Swapping side chains in an antibody against a sigma factor domain

A lysine on one of the target's helices stood out in this binding site, offering an antibody both a charged tip to pair with and a long hydrocarbon stem to lean on. The target was the Sigma70_r4_2 domain of an RNA polymerase sigma factor from Tuwongella immobilis, and the binder was an antibody Fv. All structures and binding effects here were computed, and however believable they seem, none was measured.

Target sequence: MEESEWARLLKPLTPHQRKILSLRYRIGLSEKEVAIMLGLSESTIGTTCAHCIRELRSLFSHTNTRLAAAS

Starting design: VH: EVKLEESGGGLVQPGGSMKLSCAASGFNVQFHNIDWVRQSPEKGLEWVAEIKDIFDGSAIHYAESVKGRFTVSRDDSKSSVYLQMNSLRAEDTGIYYCSGIDYQYWGQGTLVTVSA VL: QVVLTQSPGIMSASPGEKVTITCSASSSVDYMYWFQQKPGTSPKLWIYSTSFLASGVPARFRGSGSGTSYSLTISRMEAEDAATYYCQQTEEYPFTFGGGTKLEIK

Computed backbone of the complex, before any changes:
């Protein structure tokens, strides 16, 4: 996925949320690796990721009738 | 546990200087944006300044009312962000908060009173 | 700069009443933040990115809006909801807050 497409997909998220998702899914770091880098707990990283995916799905469910939704 | 704690407030005369500290624990301060926000009865909540994380080059932005007078810095080894305030005016009076991780965490605030 | 105007400045609501607080922006923004503050405490992030509840915020709260018009709604007022609510935009520097809405319980 192009970097500009990634940024557009994540635009509804906060800067902190975008950073976590990018490290996890674009860069491919584990929850532990992201937690160590940012100085946060692994559970915080996991909860944030799950929450963000749920939020993005909620946002794109209204537009999904015309456009493909991100997972 | 993420915590922020402001310190360094107090009484100062107009034209004076003061340095506020924001001590961070429970996260690596250099990887998160930190904002200074102040509050007064007259103006309510007012954004003052932001230092961005190192992924954005630690860029610093200021409110127009404080630009040239206030300076933000970060010392990663001390897990701290600082607000150096110079040429203080009566309208700078208020409670100063530091806030981080997209405003999810706030310190308790430190009172700055600029009075003759 | 983007000026945020909150309405009303102060209001009262009885328990169980629906409450709506509005935030009007001087120019279009894509998202709005809301903060709750009680006397003697720091502001708390309440709603982010217009419609998402911060951690621990009761489900009776809802955020909505777009462009220049945003709102915070409480479906059924509770005594603990009495506080001052502030909106904020973080899309253009300087970041700006609304003037606040003081919500009191009757």
């Amino acid at each position: 996925m192009e970097e500009s497409e990634w940024a557009r997909l994540l635009k509804p998220l906060t800067p902190h949320q975008r950073k976590i998702l990018s490290l996890r899914y674009r860069i491919g770091l584990s929850e532990k690796e992201v937690a160590i880098m940012l100085g946060l707990s692994e559970s915080t990283i996991g909860t944030t990721c799950a929450h963000c995916i749920r939020e993005l799905r909620s946002l794109f469910s209204h537009t999904n009738t015309r456009l493909a939704a991100a997972s | 546990e993420v915590k922020l704690e402001e310190s360094g407030g107090g009484l100062v005369q107009p034209g004076g200087s003061m340095k506020l500290s924001c001590a961070a624990s429970g996260f690596n301060v250099q990887f998160h944006n930190i904002d200074w926000v102040r509050q007064s009865p007259e103006k309510g909540l007012e954004w003052v300044a932001e230092i961005k994380d190192i992924f954005d080059g630690s860029a610093i932005h200021y409110a127009e009312s404080v630009k040239g007078r206030f300076t933000v810095s970060r010392d990663d080894s001390k897990s701290s962000v600082y607000l150096q305030m110079n040429s203080l005016r009566a309208e700078d009076t208020g409670i100063y908060y530091c806030s981080g991780i997209d405003y999810q965490y706030w310190g308790q605030g430190t009172l700055v009173t600029v009075s003759a | 700069q983007v000026v945020l105007t909150q309405s009303p400045g102060i209001m009262s609501a009885s328990p169980g009443e629906k409450v709506t607080i509005t935030c009007s922006a001087s120019s279009s923004v894509d998202y709005m933040y809301w903060f709750q503050q009680k006397p003697g405490t720091s502001p708390k992030l309440w709603i982010y990115s217009t419609s998402f509840l911060a951690s621990g915020v009761p489900a009776r709260f809802r955020g909505s809006g777009s462009g220049t018009s945003y709102s915070l709604t409480i479906s059924r007022m509770e005594a603990e909801d009495a506080a001052t609510y502030y909106c904020q935009q973080t899309e253009e520097y300087p970041f700006t807050f609304g003037g606040g809405t003081k919500l009191e319980i009757k």

Binder residues are marked VH or VL and numbered sequentially along each chain, without an antibody numbering scheme. Unmarked residues, such as that lysine, Lys19, belong to the target.

The first trial changed VH phenylalanine 27 to leucine, VH aspartate 53 to threonine and VL aspartate 30 to glutamate. VH Phe27 had grazed the target's Leu38, Gly39 and Leu40, while the aspartates formed salt bridges with Lys19 and Lys11, respectively. The variant was predicted to bind worse than the start, and no reliable bound structure emerged. Removing the charge opposite Lys19 may have hurt, but the swaps could not be judged separately.

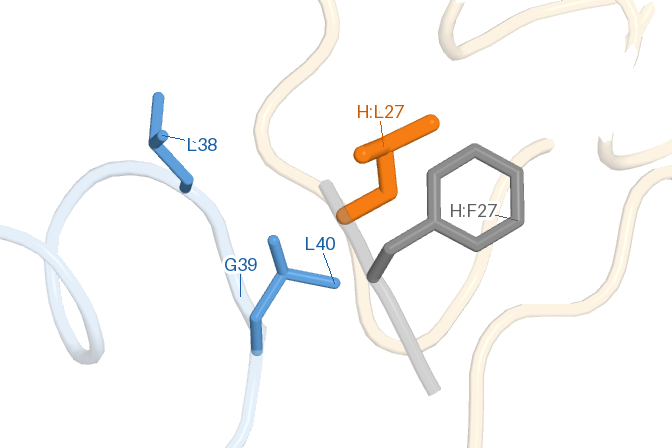
VH phenylalanine 27 to leucine near Leu38, Gly39 and Leu40, with the old side chain gray, the new one orange and target residues blue. Throughout, dashed lines are the polar contacts of just the one model drawn; the description keeps to bonds found in a majority of the models.

Again from the start, VH aspartate 53 to glutamate lengthened the partner of Lys19. This was predicted to impair binding, and the antibody's placement became uncertain. Since glutamate kept the charge, the shorter reach of aspartate probably mattered.

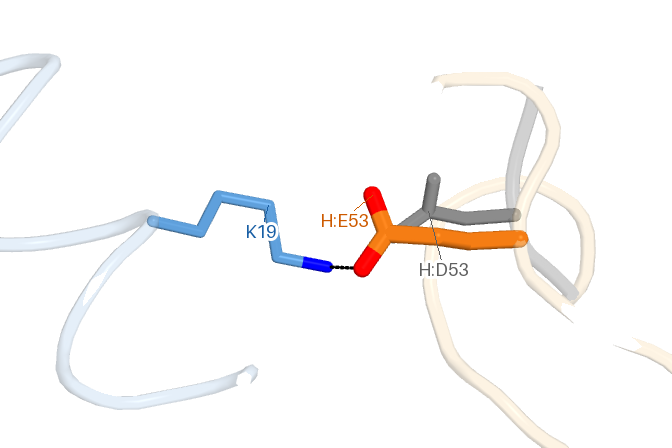
VH aspartate 53 to glutamate beside target Lys19.

VH isoleucine 101 to threonine altered a CDR-H3 residue that rested against His16. The modelled interaction got weaker, leaving no trustworthy arrangement to inspect. The smaller, more polar threonine may have covered the histidine ring less well.

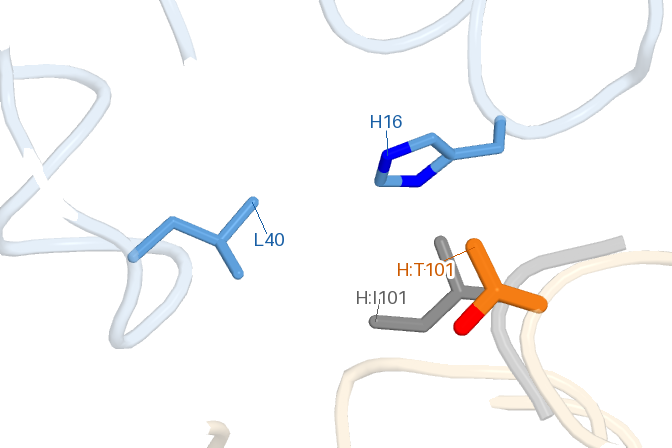
VH isoleucine 101 to threonine with target His16 and Leu40.

The next trial combined VH asparagine 33 to tyrosine, VL serine 51 to methionine and VL glutamate 91 to aspartate. The asparagine had brushed Pro15, and neither VL residue had a lasting target contact. Together the swaps were predicted to improve binding, and this design became the current lead. VH Tyr33 lay against Pro15, VL Met51 reached Leu59, and VH Phe55 picked up Met37, while VL Asp91 remained unengaged. Added nonpolar contact was a plausible cause, though no single swap could be credited.

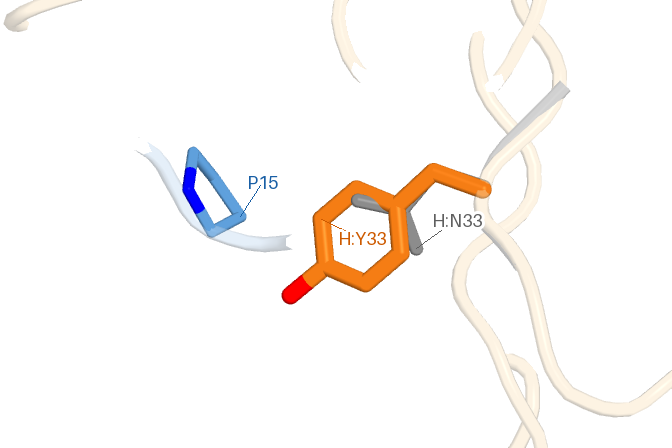
VH asparagine 33 to tyrosine beside target Pro15.

VH phenylalanine 31 to tyrosine added a hydroxyl to a CDR-H1 residue that sat against Met37 and Leu38 and hydrogen-bonded to Lys19 through its own backbone. The swap was predicted to be helpful and was kept. The contacts stayed the same, so they did not explain the gain.

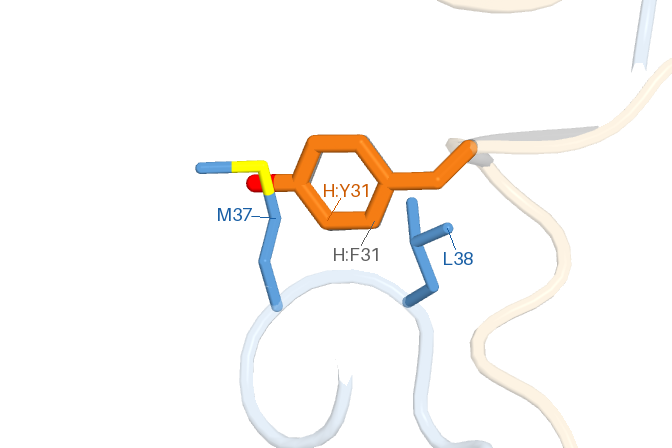
VH phenylalanine 31 to tyrosine with target Met37 and Leu38.

In the same loop, VH glycine 26 to leucine put a side chain where the binder had only skimmed Gly39 and Leu40. The modelled interaction became much weaker. The leucine hardly met Gly39, and although VH Phe55 gained contact with Leu38, VH Asn28 lost its hydrogen bonds to the backbone of Ile36, Met37 and Leu38. Glycine allows backbone shapes that other residues resist, so it may have let the loop position that asparagine.

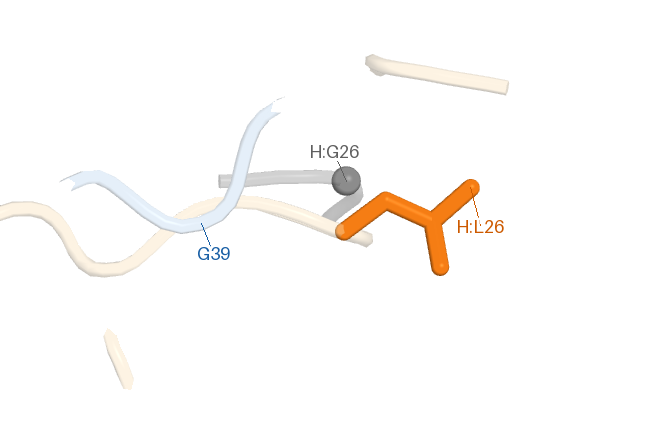
VH glycine 26 to leucine near target Gly39.

VH phenylalanine 27 to leucine then returned, paired with VL tyrosine 31 to phenylalanine. The old VH residue had lightly touched Leu38 through Leu40, and the VL ring had leaned on Lys11 and Pro12. The pair was predicted to bind better, and both swaps joined the current lead. Each position kept its contacts, leaving the cause unclear, though the VL hydroxyl appeared dispensable.

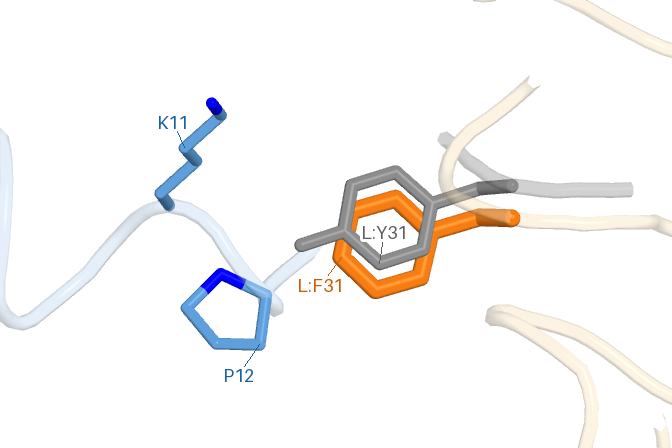
VL tyrosine 31 to phenylalanine with target Lys11 and Pro12.

VL aspartate 30 to tryptophan replaced the CDR-L1 acid paired with Lys11. It was predicted to be very harmful. The tryptophan lay against Lys11, Ala69 and Ala70, but the salt bridge was gone. Touching more surface apparently could not make up for leaving the lysine's charge without its partner.

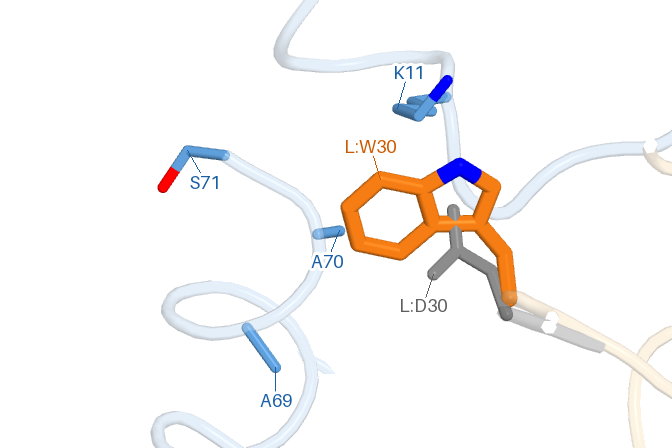
VL aspartate 30 to tryptophan with target Lys11, Ala69, Ala70 and Ser71.

Next came VH asparagine 28 to phenylalanine. The asparagine had nestled against Leu38 and Gly39, bonding to the backbone of Ile36 and Met37 with its side chain and to that of Leu38 with its main chain. Predicted binding was greatly impaired. Only the Gly39 contact survived at this position. VH His32 stopped packing against Leu38, and VH Phe55 traded Leu23 for Leu38. A phenyl ring cannot supply an amide's hydrogen bonds, which probably accounted for the loss.

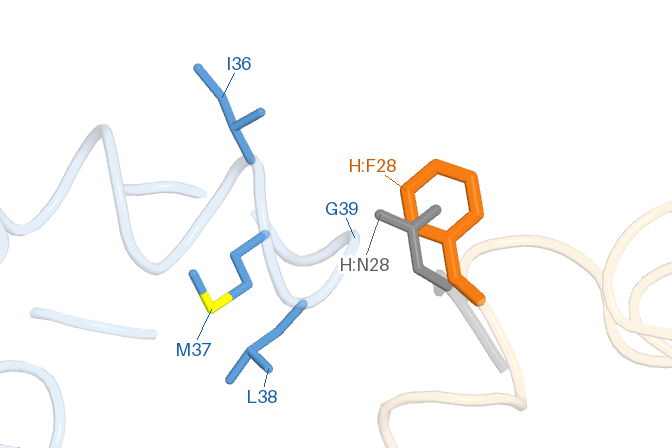
VH asparagine 28 to phenylalanine along target Ile36 through Gly39.

VH leucine 27 to aspartate was tried with VL tyrosine 48 to phenylalanine. The leucine had grazed Leu38 through Leu40, while the tyrosine, a framework residue, touched Thr14 and Glu55 and hydrogen-bonded to the latter. This design was predicted to bind far worse and could not be placed with confidence. The missing hydroxyl, the new charge near a nonpolar patch, or both could have been responsible.

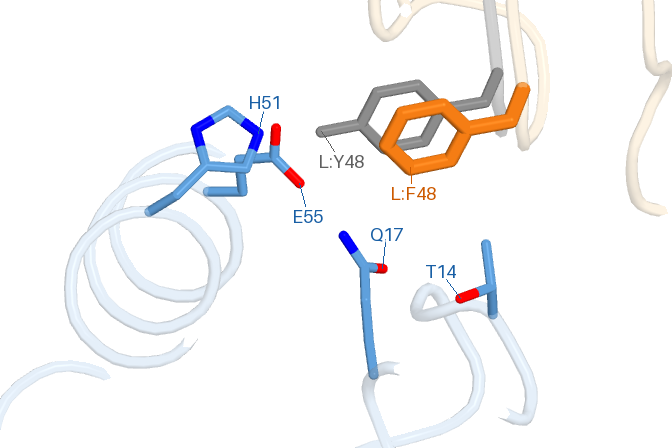
VL tyrosine 48 to phenylalanine among target Thr14, Gln17, His51 and Glu55.

VH phenylalanine 55 to leucine trimmed a CDR-H2 side chain lying against Lys19 and Leu23. The modelled interaction got stronger, and the swap was carried forward. Leucine kept both contacts, and VL Tyr48 regained a hydrogen bond to His51 seen in the starting design. A smaller hydrophobic group may have let the antibody settle more comfortably.

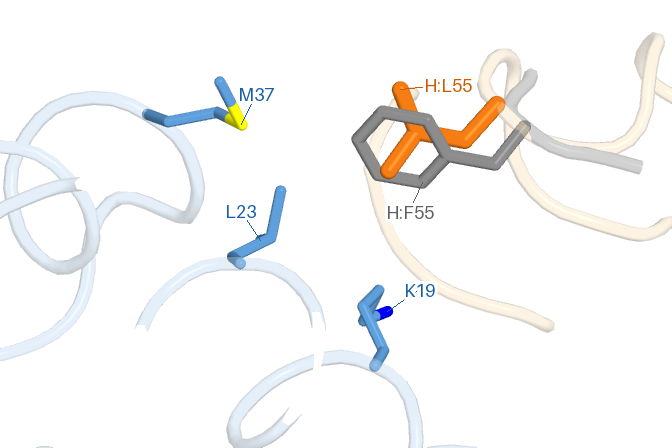
VH phenylalanine 55 to leucine with target Lys19, Leu23 and Met37.

Another trial joined VH leucine 27 to tryptophan with VH aspartate 102 to glutamate. The leucine had only skirted Leu38 through Leu40, whereas the CDR-H3 aspartate sat against Thr14 and His16, hydrogen-bonding to the threonine and to the histidine's backbone. The combination was predicted to be strongly harmful and gave no dependable complex. A longer acid might have overshot those bonds, or tryptophan might have crowded its loop.

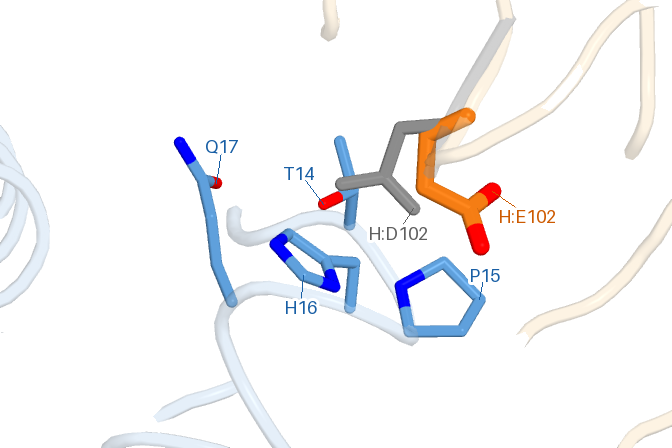
VH aspartate 102 to glutamate along target Thr14 through Gln17.

VH tyrosine 33 to valine removed the ring resting on Pro15. The swap was predicted to be harmless but no real help, so the current lead kept tyrosine. Valine merely brushed Lys19, which suggested that covering Pro15 from here was not essential.

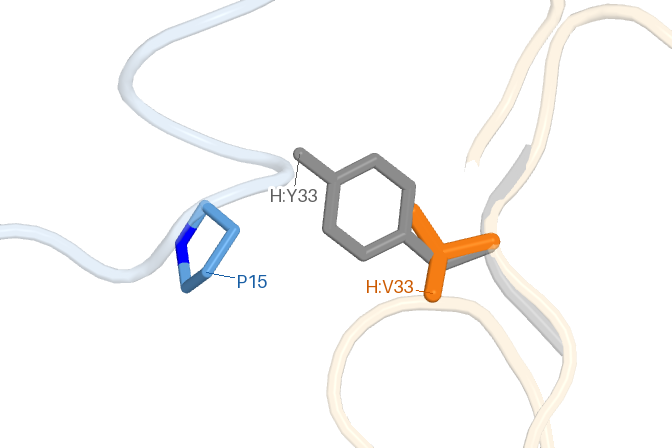
VH tyrosine 33 to valine beside target Pro15.

VH isoleucine 101 to leucine moved the branch point of the side chain against His16. The variant was predicted to bind worse. Leucine still met His16, so the contacts offered no explanation. Taken with the threonine result, this hinted that both the shape and the nonpolar bulk of isoleucine mattered.

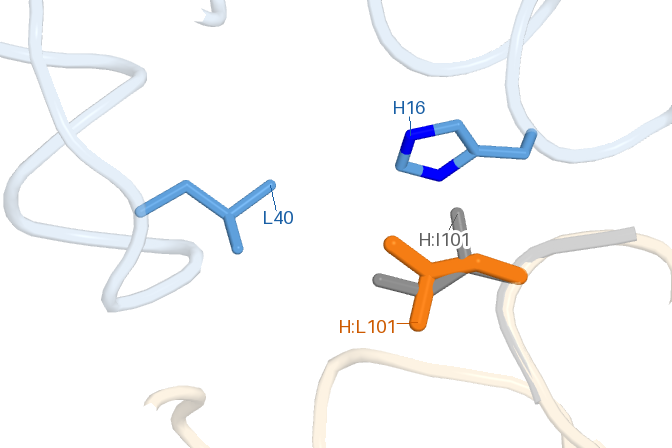
VH isoleucine 101 to leucine with target His16 and Leu40.

VH tyrosine 31 to phenylalanine reversed an earlier swap at the residue touching Met37, Leu38 and Lys19. The modelled interaction was about unchanged, and tyrosine stayed. Phenylalanine made the same contacts, so the hydroxyl's earlier advantage may have been marginal or dependent on the rest of the design.

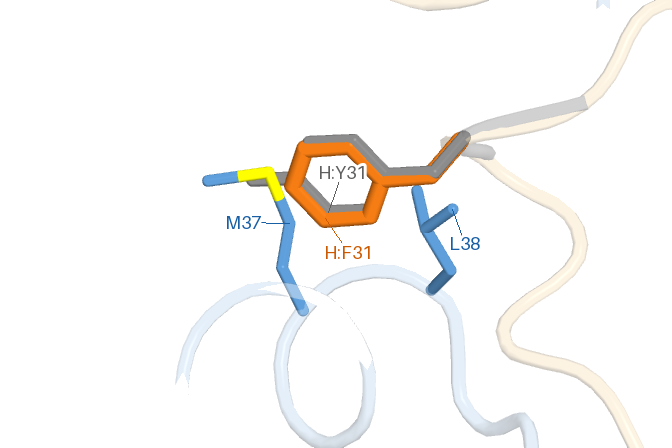
VH tyrosine 31 to phenylalanine with target Met37 and Leu38.

VH aspartate 102 to asparagine came with VL phenylalanine 31 to tyrosine and VL serine 49 to asparagine. The aspartate had held Thr14 and His16, the ring had touched Lys11 and Pro12, and the serine had bonded to the Pro12 backbone. The set was predicted to impair binding severely. Both VL positions kept their contacts. VH Asn102 still bonded to the His16 backbone, but its packing shifted from His16 to Pro15 and the hydrogen bond to Thr14 disappeared. That made the lost acid the likeliest cause, although it was not tested alone.

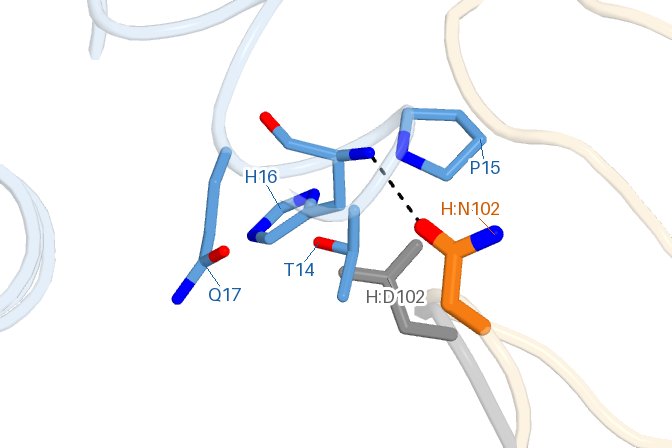
VH aspartate 102 to asparagine along target Thr14 through Gln17.

VH asparagine 28 to glutamine lengthened the residue bonded to the backbone of Ile36, Met37 and Leu38. The modelled interaction got far weaker. Glutamine lost those bonds and only grazed Gly39. VH Tyr31 lost its bond to Lys19, VH His32 its packing against Leu38, and VL Tyr48 its bond to Gln17, while VH Asp56 gained a salt bridge with Lys19. The same amide, one carbon farther out, apparently no longer fitted.

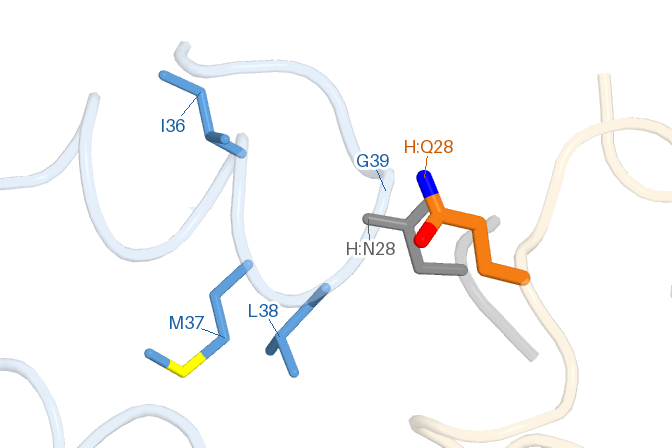
VH asparagine 28 to glutamine along target Ile36 through Gly39.

The best design overall was the one completed by VH phenylalanine 55 to leucine. It also carried VH Leu27, VH Tyr31, VH Tyr33, VL Phe31, VL Met51 and VL Asp91. Its interface was modelled with confidence, and it was predicted to bind far better than the start.

Final design: VH: EVKLEESGGGLVQPGGSMKLSCAASGLNVQYHYIDWVRQSPEKGLEWVAEIKDILDGSAIHYAESVKGRFTVSRDDSKSSVYLQMNSLRAEDTGIYYCSGIDYQYWGQGTLVTVSA VL: QVVLTQSPGIMSASPGEKVTITCSASSSVDFMYWFQQKPGTSPKLWIYSTMFLASGVPARFRGSGSGTSYSLTISRMEAEDAATYYCQQTDEYPFTFGGGTKLEIK

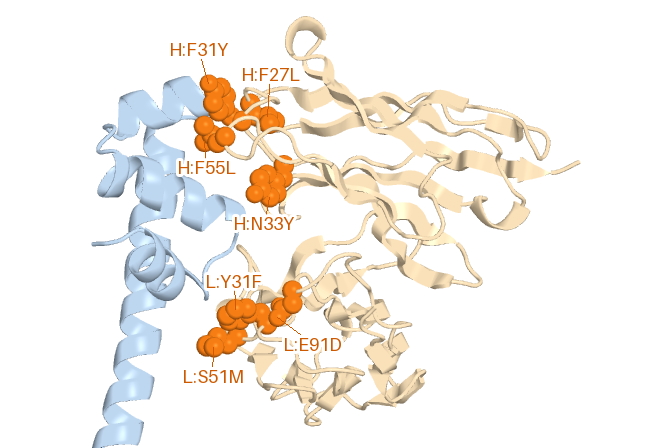
The final complex, with the target pale blue, the binder pale orange and side chains that differ from the start as orange spheres.

The predictions favored short polar side chains where the target exposed its backbone: VH Asn28 at Ile36 through Leu38, probably supported by VH Gly26, and VH Asp102 at Thr14 and His16. They also favored aspartates at VH 53 and VL 30 opposite Lys19 and Lys11, and isoleucine at VH 101 against His16. VL Tyr48 offered a hydroxyl to Gln17, His51 and Glu55, though it, like VH Asp102, was only changed alongside other swaps.

Around these anchors, the predictions favored leucine at VH 55 and accepted either phenylalanine or tyrosine at VH 31, with some latitude at VH 33. The changes to avoid were lengthening a polar anchor, replacing one with a large aromatic group, adding bulk at VH 26 and reshaping the side chain at VH 101.